Shaping an antibody against a Pseudomonas CBM-cenC domain

The starting design is an antibody Fv that lies across a patch of strands and neighbouring loops on its target, a CBM-cenC domain-containing protein from Pseudomonas, possibly just one domain of it. Every structure and binding effect described here is computed, and none is measured.

Target: MDEVELTEVSEPKPTTPTTPTVPSTLAWNFENGAAGWAGFHGTTRLVALGGNTGTSLESYARLYEGSGASIPLQGKVQGGFGYRLAADVMIGRNATIKGLTYGYLYLEDTSGQGRYLPLGMSGTVGGAWSRLQQDVQIPAGTYRRVELLVLGTRKEQSLYLDNVSFNRL

Starting design: VH: EVKLEESGGGLVQPGRSMKLSCVASGFYYNFANWNWVRQSPEKGLEWIAQIQNQNQNFETYYSDSVKGRFTISRDDSKSSVYLQMKNLRSEDMGIYYCTWSTMPTTNWGQGTSVTVSS VL: DVVMTQTPLSLPVSLGDQASISCRSSQSLLDSRGFNSLHWYLQKPGQSPKLLIHRASYYASGVPDRFSGSGSGTDFTLKISRVEAEDLGVYFCSQDLNNRYTFGGGTKLELK

Modelled complex:
């Protein structure tokens, strides 16, 4: 059974501060390096994808289906606010193969209790870019660890990531 | 590679209890949902129970055929899932698989056999 | 309950044939995000089921491109363009749209 329909937990009225204390925008275009993105059960590298003047992040040497890339965001997102993930995603070049990509936000509270919030799912054929986008309400509270993850496809294909943002709504 | 291994099956008399276990090795996604599915010649594949991950507050769901008699539970610290079966009946006989879904994939164990015989 | 009906129950083939297996659901499996909650498994003799295609048309790891899944809503098809010996076994469809999960009755792909 597939868990693509994880219910997003919407908290009742938050107890967090009403005034944001962290930046409202986070964005990565990978033109000046990986910018803190690293492999999640795999390796990453920067690549130029033919005919494109830009640079993308490639997840390769993947250990599991659903490997990908992640970035720590502790201190950069705030509980009790809505956020939007947006990312360009592509899987490897076999155009007969369709694959799914998906996002998660990992949140660990000060007691060490962790949870994953789903950040959407996008389908694409090999070699075609698609847009992964999802709004999420981060539950109220203080988090000692926050990690943004972009994951998928099957392990035999690379996952490519570009033009990522995670912005407060 | 993730591997799932079921255990605890065997021969049991009707009306008695049995507890099945499933352990993951390799990598364990604590955001996965776990299911038990059984297979018999008469009914084919039949979903039995699900326990959801922490984000879903570990909610449980049961097929009507086992509700009230079976209890699914999980222990993420041991990478394990359990099925407590009470008041077993002959129609509960079959091969029991644990399944572990992570987006976008599903893994199945090799199964453990449950025989209910008087 | 969502009833999953597979046809045929048995599909005799020669190696190299094309094969087509149908799965129909008693209600639409299209979710609110536009994905079909329909999955295909192969169970080889003596083994547990293994995922081939999820959400109607997306490939699992290790699945060769001679397999393809299609369909939306209530009618779904799994095709094999050139059957190989390793493809023999029983194919199941399943749905997980709601809290009630159901499986098709299976299609046995076997040598003629």
């Amino acid at each position: 059974m597939d868990e693509v329909e994880l219910t997003e937990v919407s908290e009742p009225k938050p107890t967090t501060p009403t005034t944001p204390t962290v930046p409202s925008t986070l964005a990565w275009n990978f033109e000046n390096g990986a910018a803190g993105w690293a492999g999640f059960h795999g390796t990453t590298r920067l690549v130029a994808l033919g005919g494109n003047t830009g640079t993308s992040l490639e997840s390769y040497a993947r250990l599991y289906e659903g490997s990908g890339a992640s970035i720590p965001l502790q201190g950069k997102v705030q509980g009790g606010f809505g956020y939007r993930l947006a990312a360009d995603v592509m899987i490897g070049r076999n155009a007969t193969i369709k694959g799914l990509t998906y996002g998660y936000l990992y949140l660990e509270d000060t007691s060490g209790q962790g949870r994953y919030l789903p950040l959407g799912m996008s389908g694409t054929v090999g070699g075609a870019w698609s847009r992964l986008q999802q709004d999420v309400q981060i539950p109220a509270g203080t988090y000692r660890r926050v990690e943004l993850l972009v994951l998928g496809t099957r392990k035999e294909q690379s996952l490519y990531l570009d033009n990522v943002s995670f912005n407060r709504l | 590679e993730v591997k799932l291994e079921e255990s605890g099956g065997g021969l049991v008399q009707p009306g008695r209890s049995m507890k099945l276990s499933c352990v993951a090795s390799g990598f364990y996604y604590n955001f996965a949902n776990w299911n038990w599915v059984r297979q018999s010649p008469e009914k084919g594949l039949e979903w039995i129970a699900q326990i959801q991950n922490q984000n879903q507050n570990f909610e449980t769901y049961y097929s009507d055929s086992v509700k009230g008699r079976f209890t699914i539970s999980r222990d993420d610290s041991k990478s394990s899932v359990y099925l407590q079966m009470k008041n077993l009946r002959s129609e509960d006989m079959g091969i029991y698989y644990c399944t572990w879904s992570t987006m976008p994939t599903t893994n199945w164990g090799q199964g453990t056999s449950v025989t209910v015989s008087s | 309950d969502v009833v999953m009906t597979q046809t045929p129950l048995s599909l005799p083939v020669s190696l190299g044939d094309q094969a087509s297996i149908s799965c129909r659901s008693s209600q639409s499996l299209l979710d609110s995000r536009g994905f079909n909650s329909l999955h295909w498994y192969l169970q080889k003799p003596g083994q547990s089921p293994k995922l081939l295609i999820h959400r109607a048309s997306y490939y699992a790891s290790g699945v060769p491109d001679r397999f393809s899944g299609s369909g939306s809503g209530t009618d779904f098809t799994l095709k094999i363009s050139r059957v190989e010996a390793e493809d023999l076994g029983v194919y199941f469809c399943s749905q997980d749209l709601n809290n009630r999960y159901t499986f098709g009755g299976g299609t046995k792909l076997e040598l003629k």

Numbering runs sequentially along each chain, with no antibody scheme. Binder residues are marked heavy or light, and all others belong to the target.

On the strands, heavy Phe31 and Met103 rest against Tyr104, with Tyr116 and Tyr102 as their respective second partners. Light Phe35, Arg55 and Tyr58 gather around Leu100. On the loops, heavy Phe27 touches His41 and Tyr64, while light residues 60 to 63 hydrogen-bond to Glu65 and the stretch from Arg154 to Glu156. Each round alters the running best, initially this design, and is judged against it.

Does the heavy Q54A variant enhance binding to the target? Result: Yes, predicted binding improves, and it becomes the running best.

In CDR-H2, heavy Gln54 lies against Gln113, whereas alanine only grazes Gln113 and Gly114. Heavy Pro104 gains contact with Glu65, and heavy Asn55 loses a hydrogen bond to the Tyr116 backbone. These contacts do not readily explain the gain, though a flexible polar side chain may cost more to hold in place than it returns.

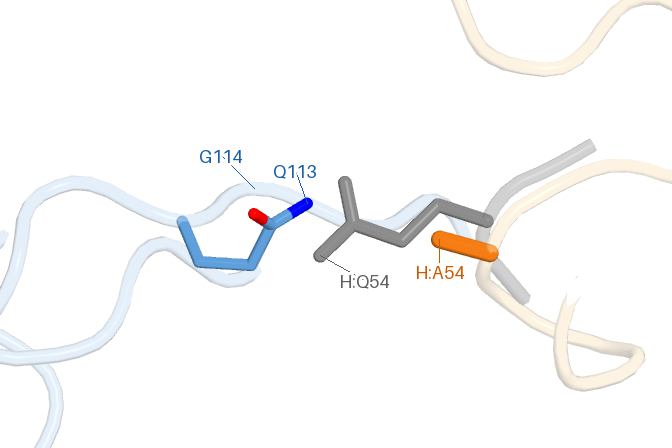
Heavy Q54A beside Gln113 and Gly114, with the old side chain gray, the new one orange and target residues blue. Only one of the repeated predictions is pictured each time, with dashes for its possible hydrogen bonds; the description keeps to bonds found in a majority of the models.

Does light R55E hurt binding? Result: Yes, it hurts predicted binding badly, so arginine stays.

Light Arg55 in CDR-L2 leans on Leu100 and Met121, but glutamate hardly reaches Leu100. Light Tyr59 also loses its contact with Ile97 and its backbone hydrogen bond to Lys98. Arginine's long stem probably covers this greasy patch in a way that a shorter, negatively charged side chain cannot.

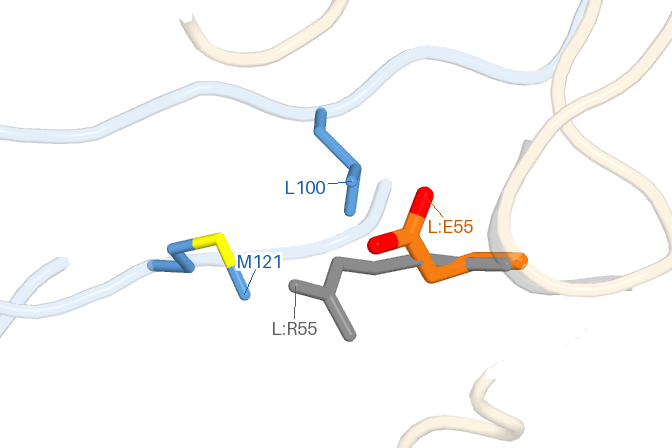
Light R55E with target Leu100 and Met121.

How do heavy F27S, heavy M103F and light F35L together change affinity? Result: They probably lower it sharply, and none is retained.

The original residues cover three patches: heavy Phe27 at His41 and Tyr64, heavy Met103 at Tyr102 and Tyr104, and light Phe35 at Leu100, Met121 and Ser122. The variant has no reliable modelled placement, so its contacts are unknown. Removing two rings while adding a bulky one elsewhere may spoil the fit, but no single substitution can be blamed.

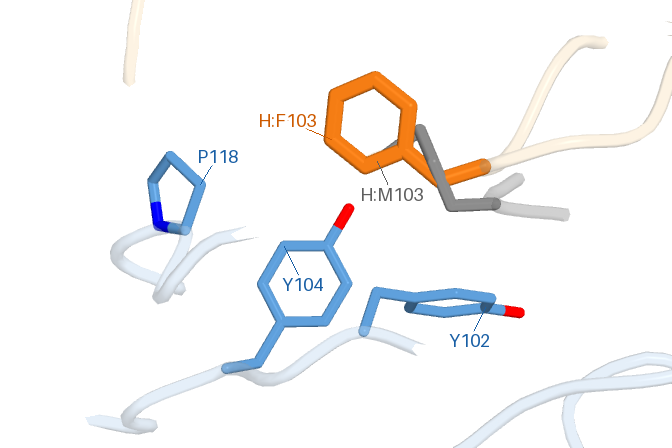
Heavy M103F with target Tyr102, Tyr104 and Pro118.

Is complex formation favoured or disfavoured by heavy M103I? Result: Neither; the prediction is about the same, and methionine remains.

Isoleucine at this CDR-H3 position still touches Tyr102, adds a backbone hydrogen bond to it and trades Tyr104 for Met121. Elsewhere, heavy Asn55 regains its bond to Tyr116, while light Arg55 loses Leu100 and light Ser61 loses a bond to Glu156. The site seems to accept either medium-sized hydrophobic side chain.

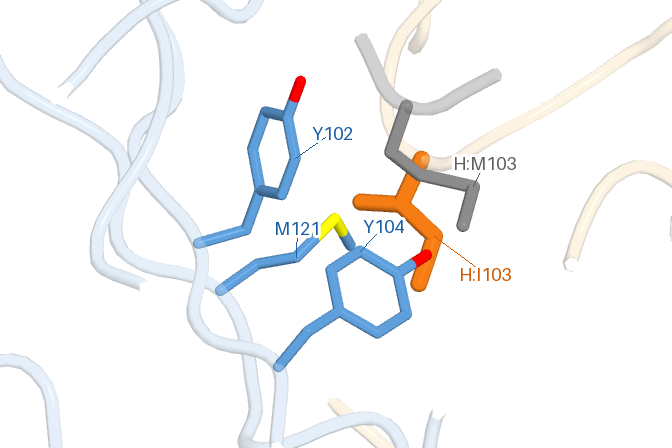
Heavy M103I among Tyr102, Tyr104 and Met121.

Does heavy F31Y strengthen the binder's hold? Result: No, modelled binding gets weaker, and the running best stands.

Both rings sit in CDR-H1 against Tyr104 and Tyr116. With tyrosine, heavy Asn55 and Met103 gain contacts, while heavy Pro104 loses Glu65 and light Ser61 loses its bond to Glu156. The added hydroxyl may be awkward to accommodate, although this mixed exchange leaves the cause unclear.

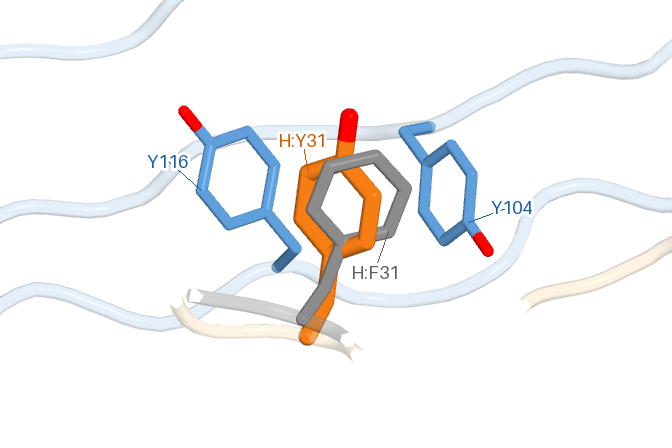
Heavy F31Y against Tyr104 and Tyr116.

Heavy P104A, heavy T105S and light Y59D: keep or toss? Result: Keep; predicted binding improves, and all three join the running best.

In CDR-H3, heavy Pro104 touches Glu65, Gly66 and Tyr102, while alanine settles against Leu100 and Tyr102. Heavy Ser105 gives up threonine's hydrogen bond to Glu65. In CDR-L2, light Asp59 loses tyrosine's contact with Ile97 but stays against Arg154, keeps the backbone bond to Lys98 and adds another bond to that backbone. Heavy Asn30 and Met103 gain packing, while light Ser57 lets go of Lys98. An acid plausibly suits the positive surroundings of Lys98 and Arg154, but the credit belongs to the trio.

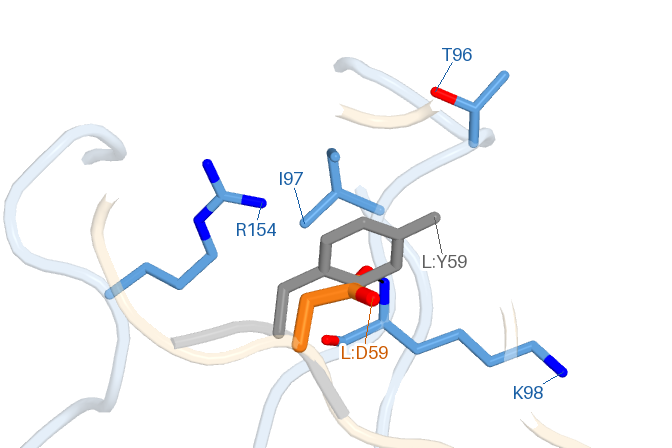
Light Y59D near Ile97, Lys98 and Arg154.

Does the variant with heavy A104V, light F35I and light A60Y enhance binding? Result: No, it greatly reduces predicted binding and is set aside.

Heavy Val104 keeps alanine's partners and adds Thr153. Light Tyr60 reaches Glu65, where alanine only brushed Arg154, and nearby light Val63 loses its backbone bond to Arg154. In CDR-L1, light Ile35 holds only Met121, giving up Leu100 and Ser122. Lost ring coverage or crowding by the larger residues could each be responsible.

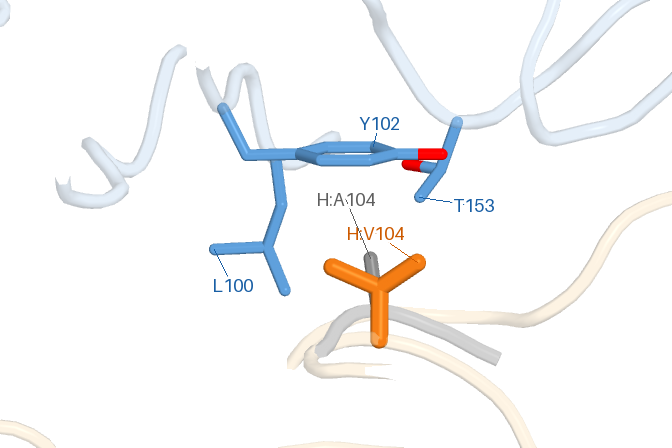
Heavy A104V with Leu100, Tyr102 and Thr153.

Does light S61Y hurt binding? Result: Yes, the predicted loss is large, and serine stays.

Light Ser61 in CDR-L2 hydrogen-bonds to the Lys155 backbone. Tyrosine instead lies against Glu65 and Lys155 and bonds to the latter, and light Asp59 gains a salt bridge with Arg154. However, light Gly62 loses its backbone bond to Glu156, and distant heavy Tyr29 comes away from His41. A large ring probably disturbs the close approach that serine allows to these loops.

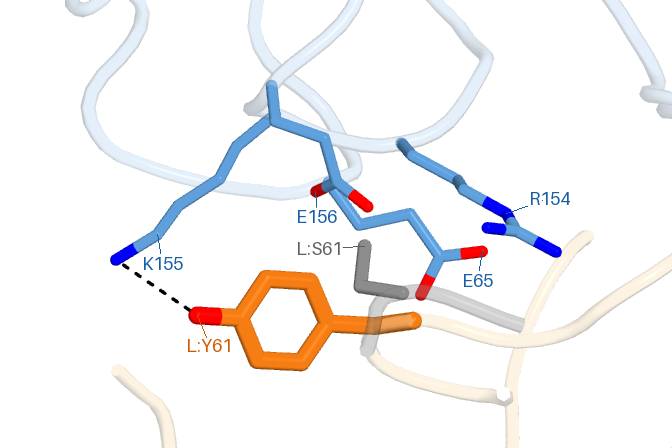
Light S61Y beside Glu65, Arg154, Lys155 and Glu156.

How do heavy T102H, light Y58Q and light S61W change affinity? Result: They probably lower it greatly, so the running best is unchanged.

Beforehand, heavy Thr102 in CDR-H3 has no stable target partner, light Tyr58 spans Lys98, Gly99, Leu100 and Gly123, and light Ser61 bonds to Lys155. The variant cannot be placed on the target with confidence. Tryptophan may repeat tyrosine's difficulty at light 61, and glutamine removes a broad ring at light 58, but their effects cannot be separated.

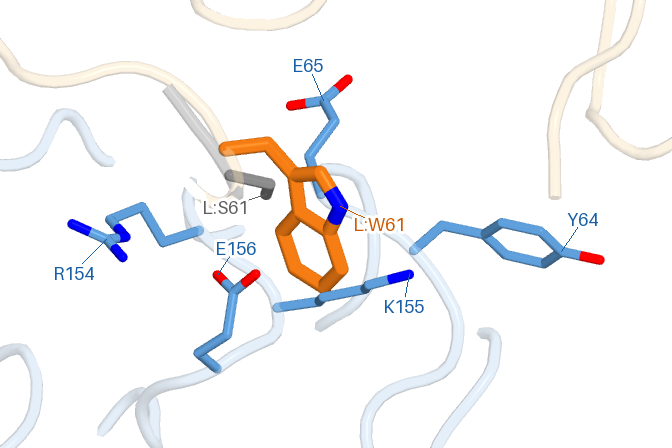
Light S61W, laid onto the earlier design's pose, with Tyr64, Glu65 and Arg154 to Glu156.

Is complex formation favoured or disfavoured by heavy F27M, heavy A104G and light F35I? Result: Strongly disfavoured in the prediction, and the set is dropped.

Heavy Phe27 in CDR-H1 now covers Phe40, His41, Tyr64 and Gly66, of which methionine keeps only His41 and Tyr64. Heavy Gly104 loses alanine's packing on Leu100 and Tyr102, and light Ile35 again holds only Met121. Thinner packing at three sites likely outweighs the gains, a heavy Glu1 contact with Tyr64 and the light Asp59 salt bridge.

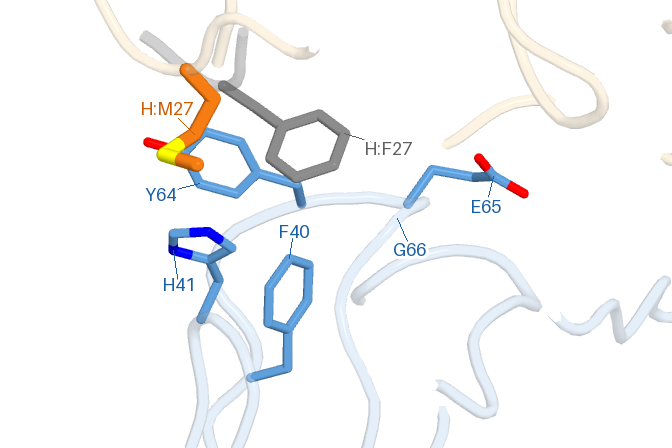
Heavy F27M with Phe40, His41, Tyr64, Glu65 and Gly66.

Does heavy F31P strengthen the binder's hold? Result: No, predicted binding stays roughly where it was, and phenylalanine is retained.

Proline touches the same Tyr104 and Tyr116, although heavy Tyr29 loses its contacts with Phe40 and His41. An aromatic ring therefore seems unnecessary here. Together with the tyrosine result, this suggests that a nonpolar surface matters more.

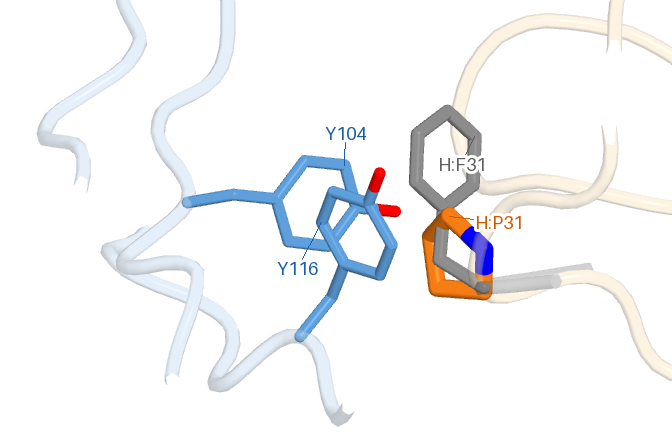
Heavy F31P against Tyr104 and Tyr116.

Heavy F27Q, F31I and N55K: keep or toss? Result: Toss; predicted binding worsens a great deal.

Heavy Gln27 hydrogen-bonds to His41 and still touches Tyr64, but loses Phe40 and Gly66. Heavy Ile31 keeps both tyrosine partners. In CDR-H2, heavy Asn55 lies on Tyr116 and Leu117, while lysine shifts to Leu117 and Pro118. Losing the ring at heavy 27 is a plausible cause, though not an isolated one. The light Asp59 salt bridge appears again, so it is evidently not enough to secure an improvement.

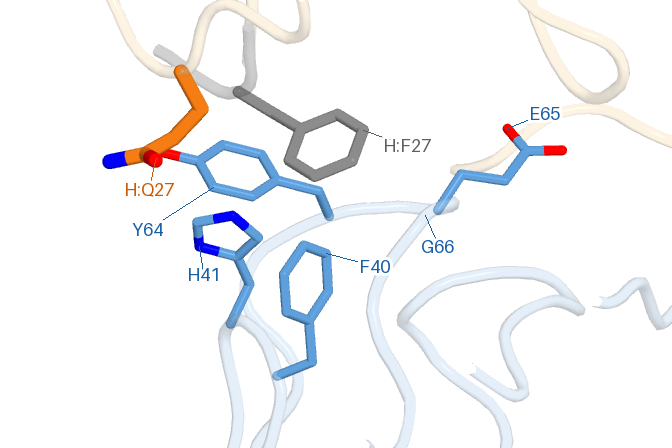
Heavy F27Q with Phe40, His41, Tyr64, Glu65 and Gly66.

Does the variant with heavy N30G, light R33K and light S57E enhance binding? Result: Yes, predicted binding is enhanced, and this becomes the running best.

In CDR-L2, light Ser57 barely meets Lys98, whereas glutamate forms a salt bridge with it. In CDR-L1, light Arg33 only skims Met121, while lysine hydrogen-bonds to Gln134. Heavy Gly30 surrenders most of asparagine's contact with Tyr116. Neighbouring heavy Phe31 gains Leu151, light Ser61 bonds to Glu65, and heavy Tyr29 leaves His41. Better polar pairing and a more pliable CDR-H1 may both help, but their shares are unknown.

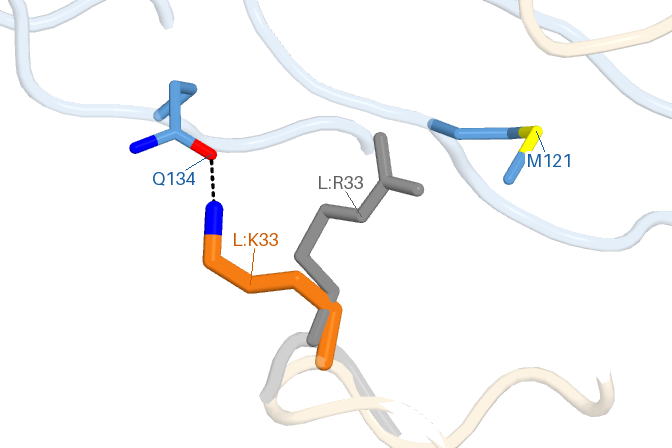
Light R33K with Met121 and Gln134.

Does light H54N hurt binding? Result: No, predicted binding is essentially unchanged, and histidine stays.

This framework histidine only just reaches Leu100, while asparagine rests against it. A little extra contact between a polar side chain and a hydrophobic one seems to be worth little.

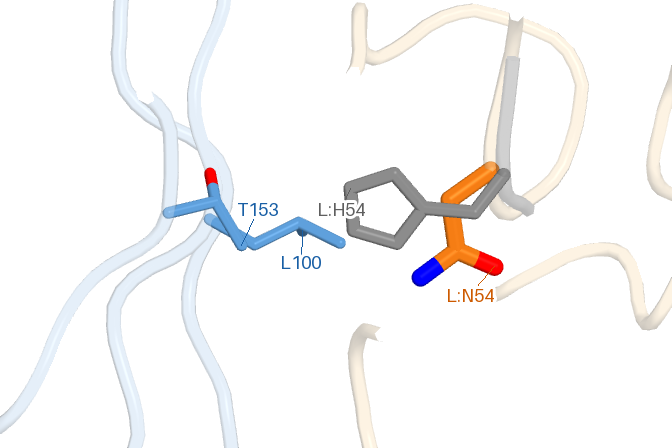
Light H54N near Leu100 and Thr153.

How does heavy Y29E change affinity? Result: It probably leaves it about the same, so tyrosine remains.

Heavy Tyr29 in CDR-H1 hydrogen-bonds to the Gly66 backbone. Glutamate instead touches Phe40 and bonds to His41 and Tyr116. The new bonds may simply offset the lost one and the cost of taking a charge out of water.

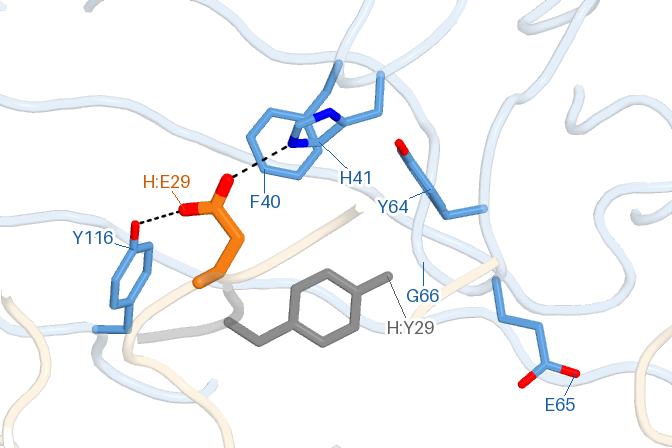
Heavy Y29E with Phe40, His41, Gly66 and Tyr116.

The overall best carries heavy N30G, Q54A, P104A and T105S, with light R33K, S57E and Y59D. It is predicted to bind far better than the start, and its interface is modelled with confidence.

Final design: VH: EVKLEESGGGLVQPGRSMKLSCVASGFYYGFANWNWVRQSPEKGLEWIAQIQNANQNFETYYSDSVKGRFTISRDDSKSSVYLQMKNLRSEDMGIYYCTWSTMASTNWGQGTSVTVSS VL: DVVMTQTPLSLPVSLGDQASISCRSSQSLLDSKGFNSLHWYLQKPGQSPKLLIHRAEYDASGVPDRFSGSGSGTDFTLKISRVEAEDLGVYFCSQDLNNRYTFGGGTKLELK

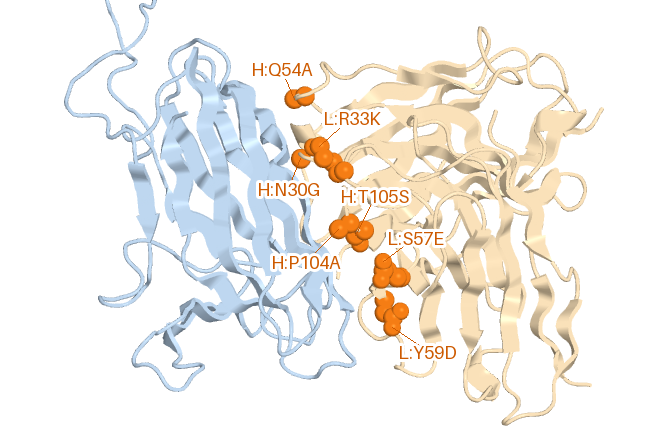
The final complex, with the target pale blue, the binder pale orange and side chains that differ from the start as orange spheres.

What, then, does this target want? On the strands, the predictions favour nonpolar cover: light Phe35, Tyr58 and the stem of Arg55 over the Leu100 and Met121 patch, methionine or isoleucine at heavy 103 against Tyr102, and phenylalanine or proline at heavy 31 against Tyr104 and Tyr116. On the loops, they favour heavy Phe27 against Phe40, His41 and Tyr64, and a small hydrogen-bonding serine at light 61. Support for the rings at heavy 27, light 35 and light 58 comes only from combined substitutions.

The predictions also favour alanine at heavy 54 and, as parts of groups, alanine at heavy 104, acids at light 57 and 59 facing Lys98 and Arg154, and light Lys33 reaching Gln134. Heavy 29 and light 54 tolerate the alternatives tried. They argue against glutamate at light 55, tyrosine at heavy 31, a bulky ring at light 61, and stripping several packing side chains at once.